A nanobody against a YfiR family protein from Marinilabiliaceae

The surface this nanobody covers on its target, a YfiR family protein from Marinilabiliaceae, is made of two helical stretches and the loops beside them. It mixes aromatic and aliphatic side chains with polar and charged ones. Nothing here is measured in a lab: the structures are predicted, and each effect is judged by how a model rates the interface.

Target sequence: MLQKQLLIFLLGLVSFGTAAQEENYISLYLFNFTRYIEWPEERRSGNFVIEVLGHTSVYEKLKEITAGKKVGNQPIIVRNYMSASEVQSPHIMFVGHWQSRQMPEVLEKLEGKSVLLVTEKEGMIEQGAVINFVIRGGKISFEYSKANAEKRNLSVSARLEQMGTSK

Starting nanobody: QVQLVESGGGVVQPGRSLRLSCAASGFTISSNDMGWYRQAPGKQRELVASINKIIGFPYYADSVKGRFTISRDNSKNTMYLQMNSLKPEDTAVYYCAKLRFEGYHERADVWGQGTQVTVSS

In silico complex, binder last:
């Protein structure tokens, strides 16, 4: 029993160390943004919805870390899909790197909505993302646009502004 | 029993440095959001620096940014505040705190007793 568990653990570390660390950090950042961003009053009843376009491993980790948790009184719900046609009305929309070409449809479906739009590909802030993850040398950081947050009626704390790079 | 104990305060001349320590017991510093606050005579207690438990990125008040550095030593369960280029306006009682987020608001839920820092010529 112990030998098998140790072997599985060692293989998991070797096989997925860097990738698992990045996905773990992305999911932790997504959950922790709820601490630093305030949605308007009309978005504070019912469920708090996080939608993930692509990047299934981020979805699975995010589901794990948010299980049974709330934002204020709102139970957290996480959804995953591969097509922007399935976008609904989330509080947080994460667009995976490989689905970035679907950004125009995501933007159309989220037009005028108070949504934290998060991406992970260079140039997405200029297209309307509020937050864009940057992974360089195995380290994760993010770009942040106050203007794009304000256009979506999101209030952002000074703490988040210091965690990222303003654009 | 959850407890925070500050040390390292004292009287120093302007331009000098001090390092404050905050030893924690009853909980793990690396598993919690932590912060340093200060209260000058006649003023409200203000957040000086904080560190996020998971991301590890520090926050600094504008008045200390570039001069103060928050850090932690997980093996000693201790948080530090390195204070460089001290000014008379940094004179205050410094408190470490365990932080908790309730919805969109940060609150200190455990305080240390404080350590006095006096910067005078």
């Amino acid at each position: 029993m112990l030998q098998k568990q140790l072997l599985i653990f060692l293989l998991g570390l070797v096989s997925f160390g860097t990738a698992a660390q990045e996905e773990n950090y992305i999911s932790l950042y997504l959950f922790n943004f709820t601490r630093y961003i305030e949605w308007p009053e009309e978005r504070r009843s019912g469920n708090f919805v996080i939608e993930v376009l692509g990047h299934t491993s981020v979805y699975e980790k995010l589901k794990e870390i948010t299980a049974g948790k709330k934002v204020g009184n709102q139970p957290i719900i996480v959804r995953n899909y591969m097509s922007a046609s399935e976008v609904q009305s989330p509080h947080i929309m994460f667009v995976g790197h490989w689905q970035s070409r679907q950004m125009p449809e995501v933007l159309e479906k989220l037009e005028g909505k108070s949504v934290l739009l998060v991406t992970e590909k260079e140039g997405m802030i200029e297209q309307g993302a509020v937050i864009n993850f940057v992974i360089r040398g195995g380290k994760i950081s993010f770009e942040y646009s106050k203007a794009n947050a304000e256009k979506r009626n999101l209030s952002v704390s000074a703490r988040l502004e210091q965690m990222g790079t303003s654009k | 029993q959850v407890q925070l104990v500050e040390s390292g305060g004292g009287v120093v001349q302007p331009g000098r440095s001090l390092r404050l320590s905050c030893a924690a017991s009853g909980f793990t510093i690396s598993s919690n959001d932590m912060g340093w606050y200060r209260q000058a005579p006649g003023k409200q207690r203000e957040l000086v620096a904080s560190i996020n438990k998971i991301i590890g990125f520090p926050y600094y008040a504008d008045s200390v940014k570039g001069r103060f550095t928050i850090s932690r030593d997980n093996s000693k369960n201790t948080m530090y505040l390195q204070m460089n280029s001290l000014k008379p306006e940094d004179t205050a009682v410094y408190y470490c705190a365990k932080l908790r987020f309730e919805g969109y608001h940060e609150r200190a839920d455990v305080w240390g007793q404080g350590t006095q820092v006096t910067v005078s010529s």

Numbering runs sequentially along each chain and follows no antibody scheme. At the outset, the binder's CDR1 meets target R35, while CDR2 and CDR3 each reach both helical stretches, L28 to Y36 and A158 to M163. Every candidate is built on, and compared with, the best design so far, which we call the baseline.

The first candidate makes two CDR2 changes, N52M and I55T, and ranks lower. In the baseline, N52 hydrogen bonds to target Y36, and I55 rests against target Y29 and M163. Methionine lacks the amide for that bond and threonine offers less nonpolar surface, so either could be responsible. The variant's placement is too uncertain to inspect.

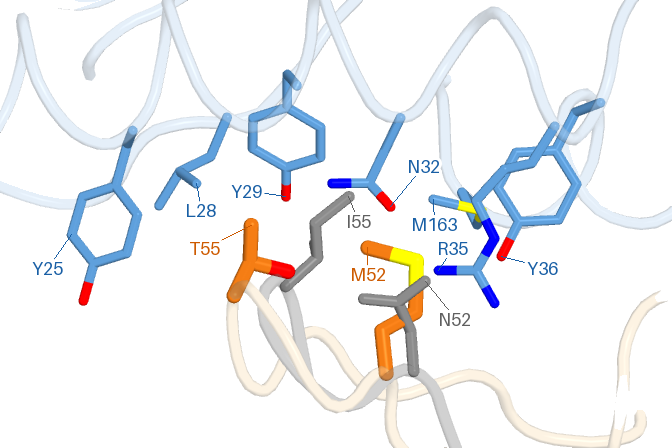
Binder changes N52M and I55T, old side chains gray and new ones orange, with target residues including Y29, Y36 and M163 in blue. Each close-up shows one of several predicted models, with close polar atoms joined by dashes; the description keeps to bonds found in a majority of the models.

With F101D in CDR3, computed binding goes down. The phenylalanine lies against target R35 and Y36. An aspartate might in principle pair with the arginine, but no reliable complex emerges, suggesting that charge cannot replace the ring's broad face.

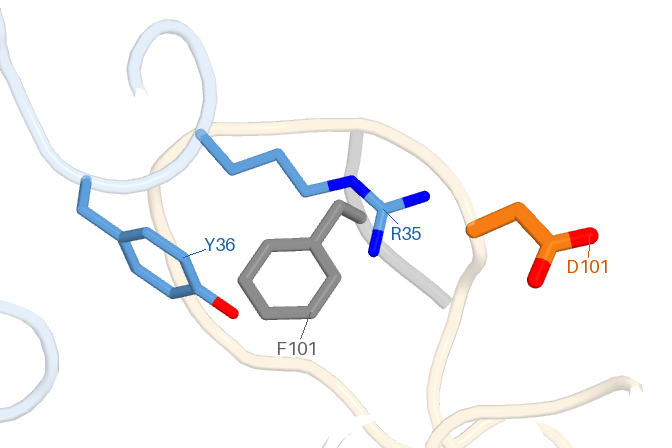
F101D laid onto the baseline pose, beside target R35 and Y36.

A108V, further along CDR3, is predicted to be harmless but brings no gain. Neither side chain keeps up any contact with the target, and alanine stays.

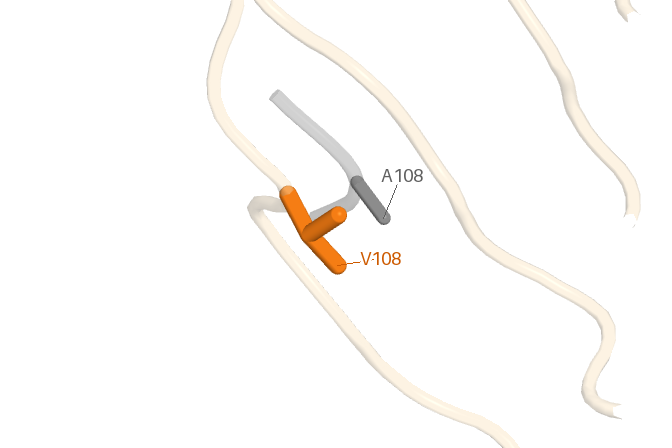
A108V, with no target residue near enough to draw.

The F101A candidate ranks lower, and the model cannot place it with confidence. Alanine removes the ring without adding a charge, so lost packing against target R35 and Y36 is the simplest reading of both changes here.

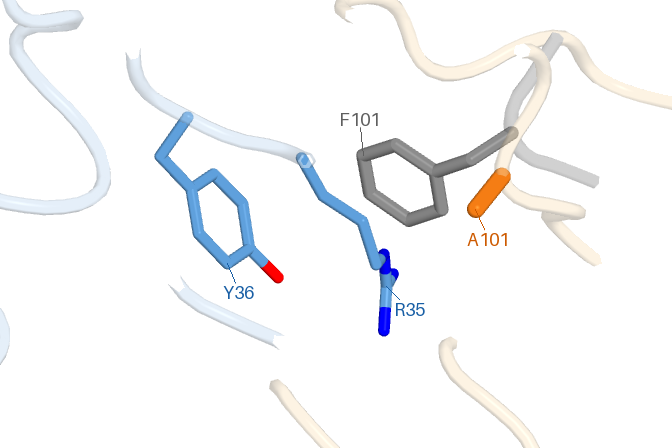
F101A beside target R35 and Y36.

Pairing N52D in CDR2 with H105Y in CDR3 sends computed binding up sharply, and both enter the baseline. D52 gives up the hydrogen bond to target Y36 and only grazes it, along with N32, R35 and M163. Position 105 has no lasting contact before or after. Binder Y104 shifts from target W39 and V71 toward Y36 and S157, and a close approach between two positive charges, binder K53 and target R35, disappears. An acid may ease that repulsion, though neither change is tested alone. The old hydrogen bond is evidently dispensable in this setting.

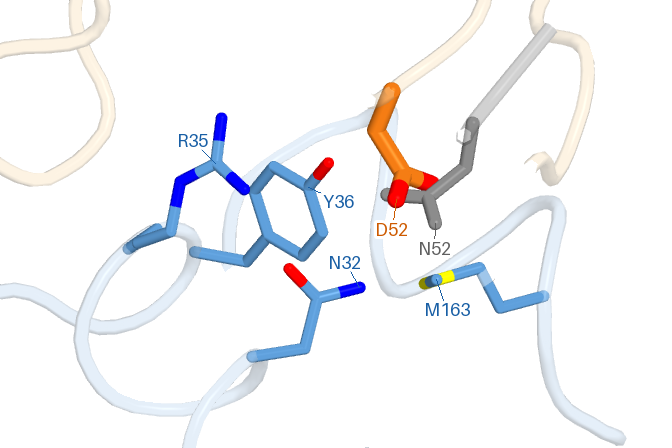
N52D among target N32, R35, Y36 and M163.

F57V in CDR2 together with Y104T in CDR3 is predicted to be harmful. F57 covers target Q162 and M163, whereas valine reaches only M163. Y104 lies along target Y36, E38 and S157, whereas threonine keeps only E38. The binder's framework K65 picks up Q162, but that apparently fails to offset the loss of one or both rings.

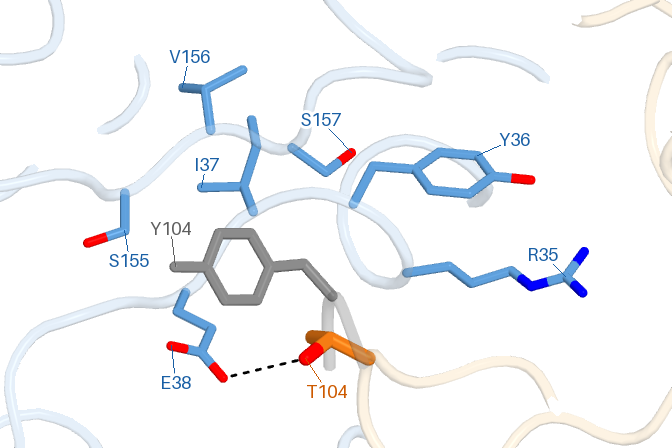
Y104T with target residues including Y36, E38 and S157.

A candidate carrying D33F in CDR1 and Y59T in CDR2 ranks far lower. D33 forms a salt bridge with target R35, which phenylalanine cannot make, and Y59 spreads over target A158, R159 and Q162, probably beyond a threonine's reach. No dependable pose remains. The pair may weaken the hold on both helical stretches, but their shares cannot be separated.

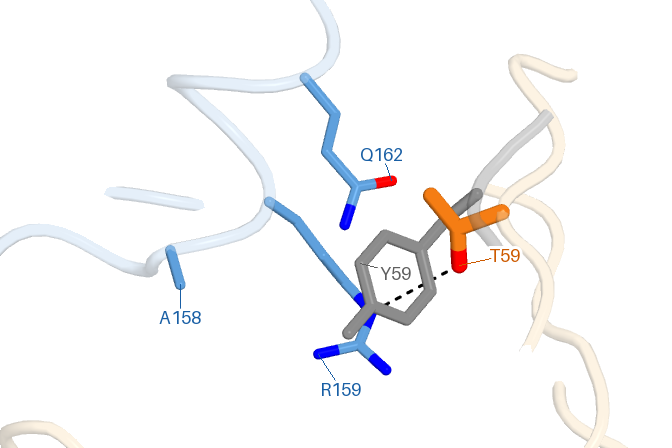
Y59T beside target A158, R159 and Q162.

R107S in CDR3 ranks higher and is carried forward. Neither residue steadily touches the target, and the only difference elsewhere is that binder Y104 leaves target S157, so the contacts do not explain the gain. Removing a positive charge may suit a surface bearing R35 and R159.

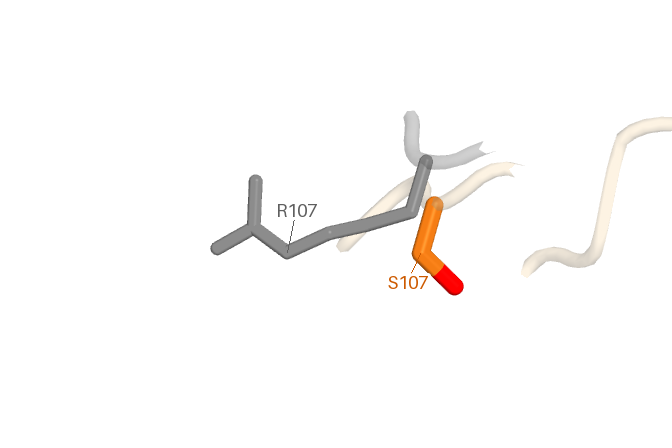
R107S, with no target residue within drawing distance.

P58Q in CDR2 leaves computed binding about where it is. Proline and glutamine alike merely brush target Q162, and the baseline keeps its proline.

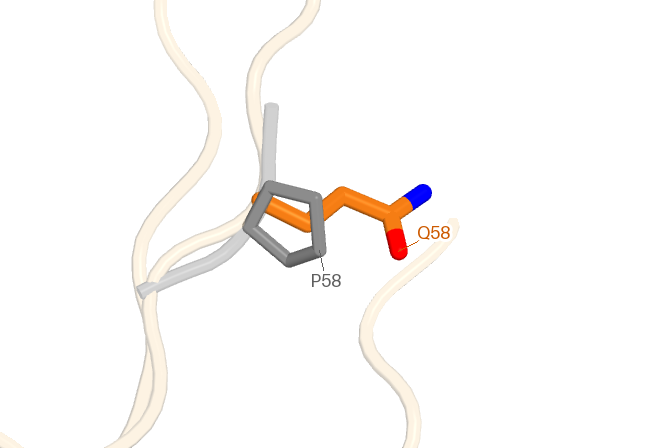
P58Q, with no target residue close enough to show.

Computed binding goes down when I55M in CDR2 is combined with G103Q in CDR3. Methionine retains isoleucine's contacts with target L28 and Y29 but trades N32 for Y25. G103 skims target T34, R35, V71 and G72, and glutamine stays near only the last two. Neighbours adjust too: binder F57 exchanges target Q162 for Y29, while binder F101 and Y104 gain target R159 and S155, respectively. The longer side chains may nudge the loops into a poorer fit, with either change to blame.

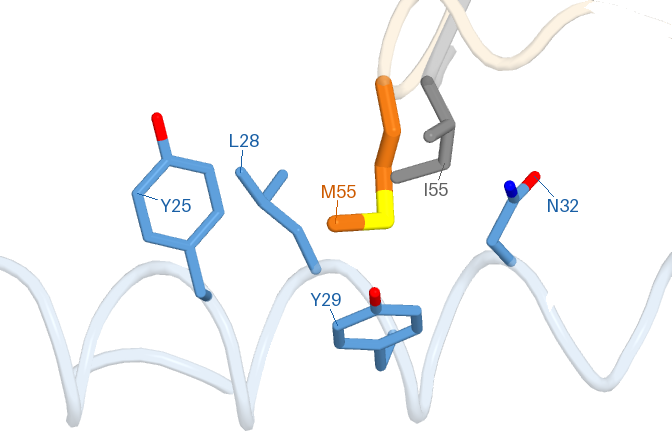
I55M among target Y25, L28, Y29 and N32.

Y59E in CDR2 is predicted to be very harmful. Glutamate might seem a natural partner for target R159, yet the model finds no convincing way to seat this variant. The tyrosine's flat surface across target A158, R159 and Q162 seems to be what counts, which also fits the earlier candidate containing Y59T.

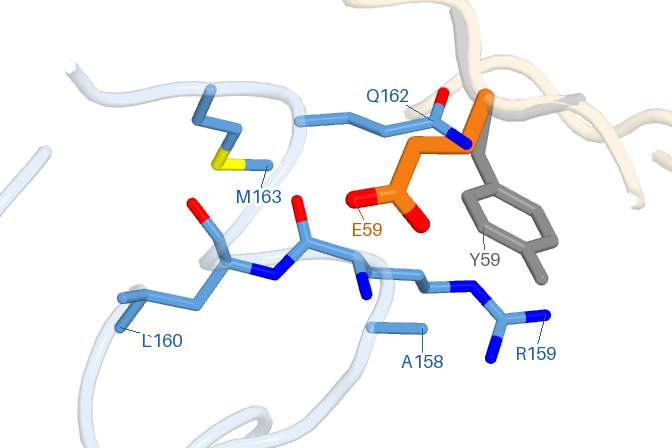
Y59E laid onto the baseline pose, near target A158, R159 and Q162.

With S50P and D52G, both in CDR2, the design ranks far lower. S50 hydrogen bonds to target R159, and D52 sits lightly against target N32, Y36 and M163. Proline removes the hydroxyl and constrains the backbone, while glycine removes the charge and loosens it. Either could unsettle the loop, but there is no trustworthy pose to check.

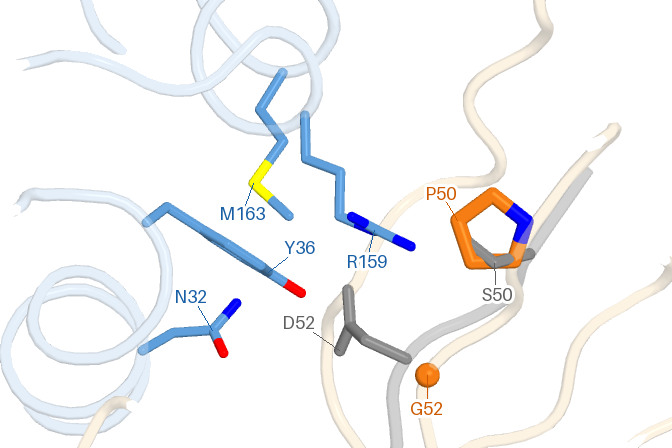
S50P and D52G laid onto the baseline pose, with target N32, Y36, R159 and M163.

Changing CDR2 by K53I takes computed binding down. The lysine only just reaches target R35, and isoleucine makes no persistent contact. Meanwhile binder F101 loses target Y36, and binder Y104 gains a backbone hydrogen bond to target T34. These shifts give no clear cause, but removing a positive charge is evidently not always useful.

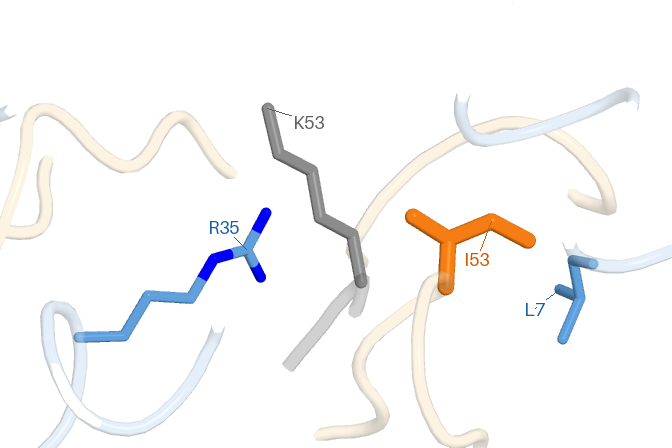
K53I with target L7 and R35.

Next door, I54D is predicted to be helpful and joins the baseline. Isoleucine leans on target L28, F31, N32 and R35. Aspartate stays against L28 and N32 and adds a hydrogen bond to N32, whose amide is a good donor for a carboxylate. That bond, perhaps aided by the nearby positive charge, seems to outweigh the lost packing, which includes binder I55 on target L28 and binder F101 on target Y36.

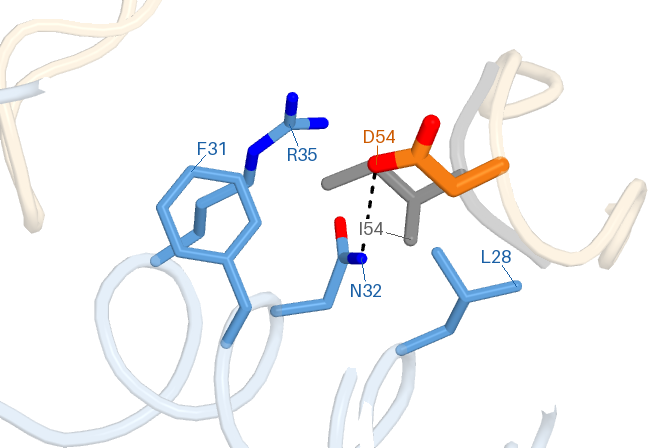
I54D, with the old binder laid onto the new pose, among target L28, F31, N32 and R35.

I29L in CDR1 ranks about level with the baseline and is not kept. It swaps similar side chains at a position that does not consistently meet the target.

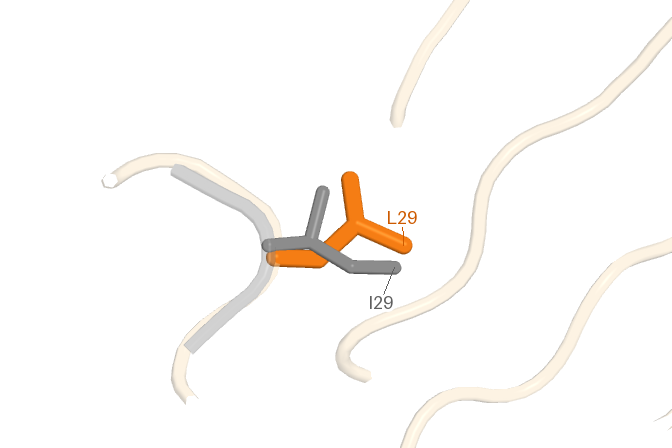
I29L, with no target residue near enough to appear.

The best design overall carries N52D, I54D, H105Y and R107S. It ranks far higher than the start, and its interface is predicted with confidence.

Final nanobody: QVQLVESGGGVVQPGRSLRLSCAASGFTISSNDMGWYRQAPGKQRELVASIDKDIGFPYYADSVKGRFTISRDNSKNTMYLQMNSLKPEDTAVYYCAKLRFEGYYESADVWGQGTQVTVSS

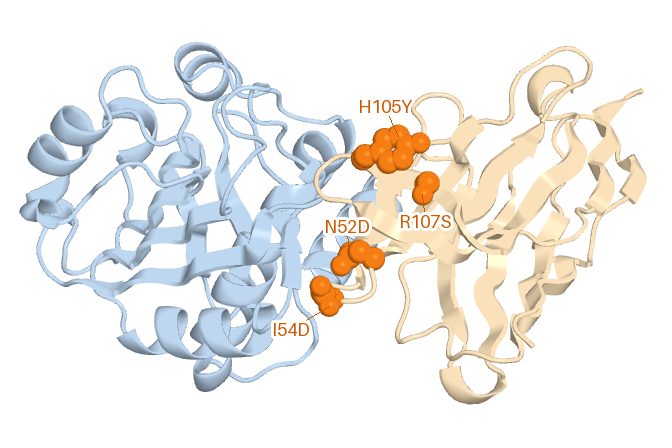
The whole final complex, target pale blue and binder pale orange, with side chains that differ from the start as orange spheres.

The predictions favor a binder that meets each of the target's two central arginines with both an acid and a ring: binder D33 and F101 at target R35, and binder E106 and Y59 at target R159. The case is clearest for the rings, which are changed in isolation, whereas D33 is changed only in a pair and E106 never. Paired changes also support keeping binder F57 and Y104 aromatic and I55 branched and nonpolar. At binder position 54, a small acid that hydrogen bonds to target N32 is preferred to isoleucine.

They also lean toward a less positive binder, with D52 (tested alongside Y105) and S107, but position matters: K53 is better kept than made isoleucine, even though it ends up close to target R35 again. The changes to avoid are trading interface rings for small or acidic side chains and introducing proline and glycine together at 50 and 52. Those tried at the peripheral binder positions 29, 58 and 108 make little predicted difference.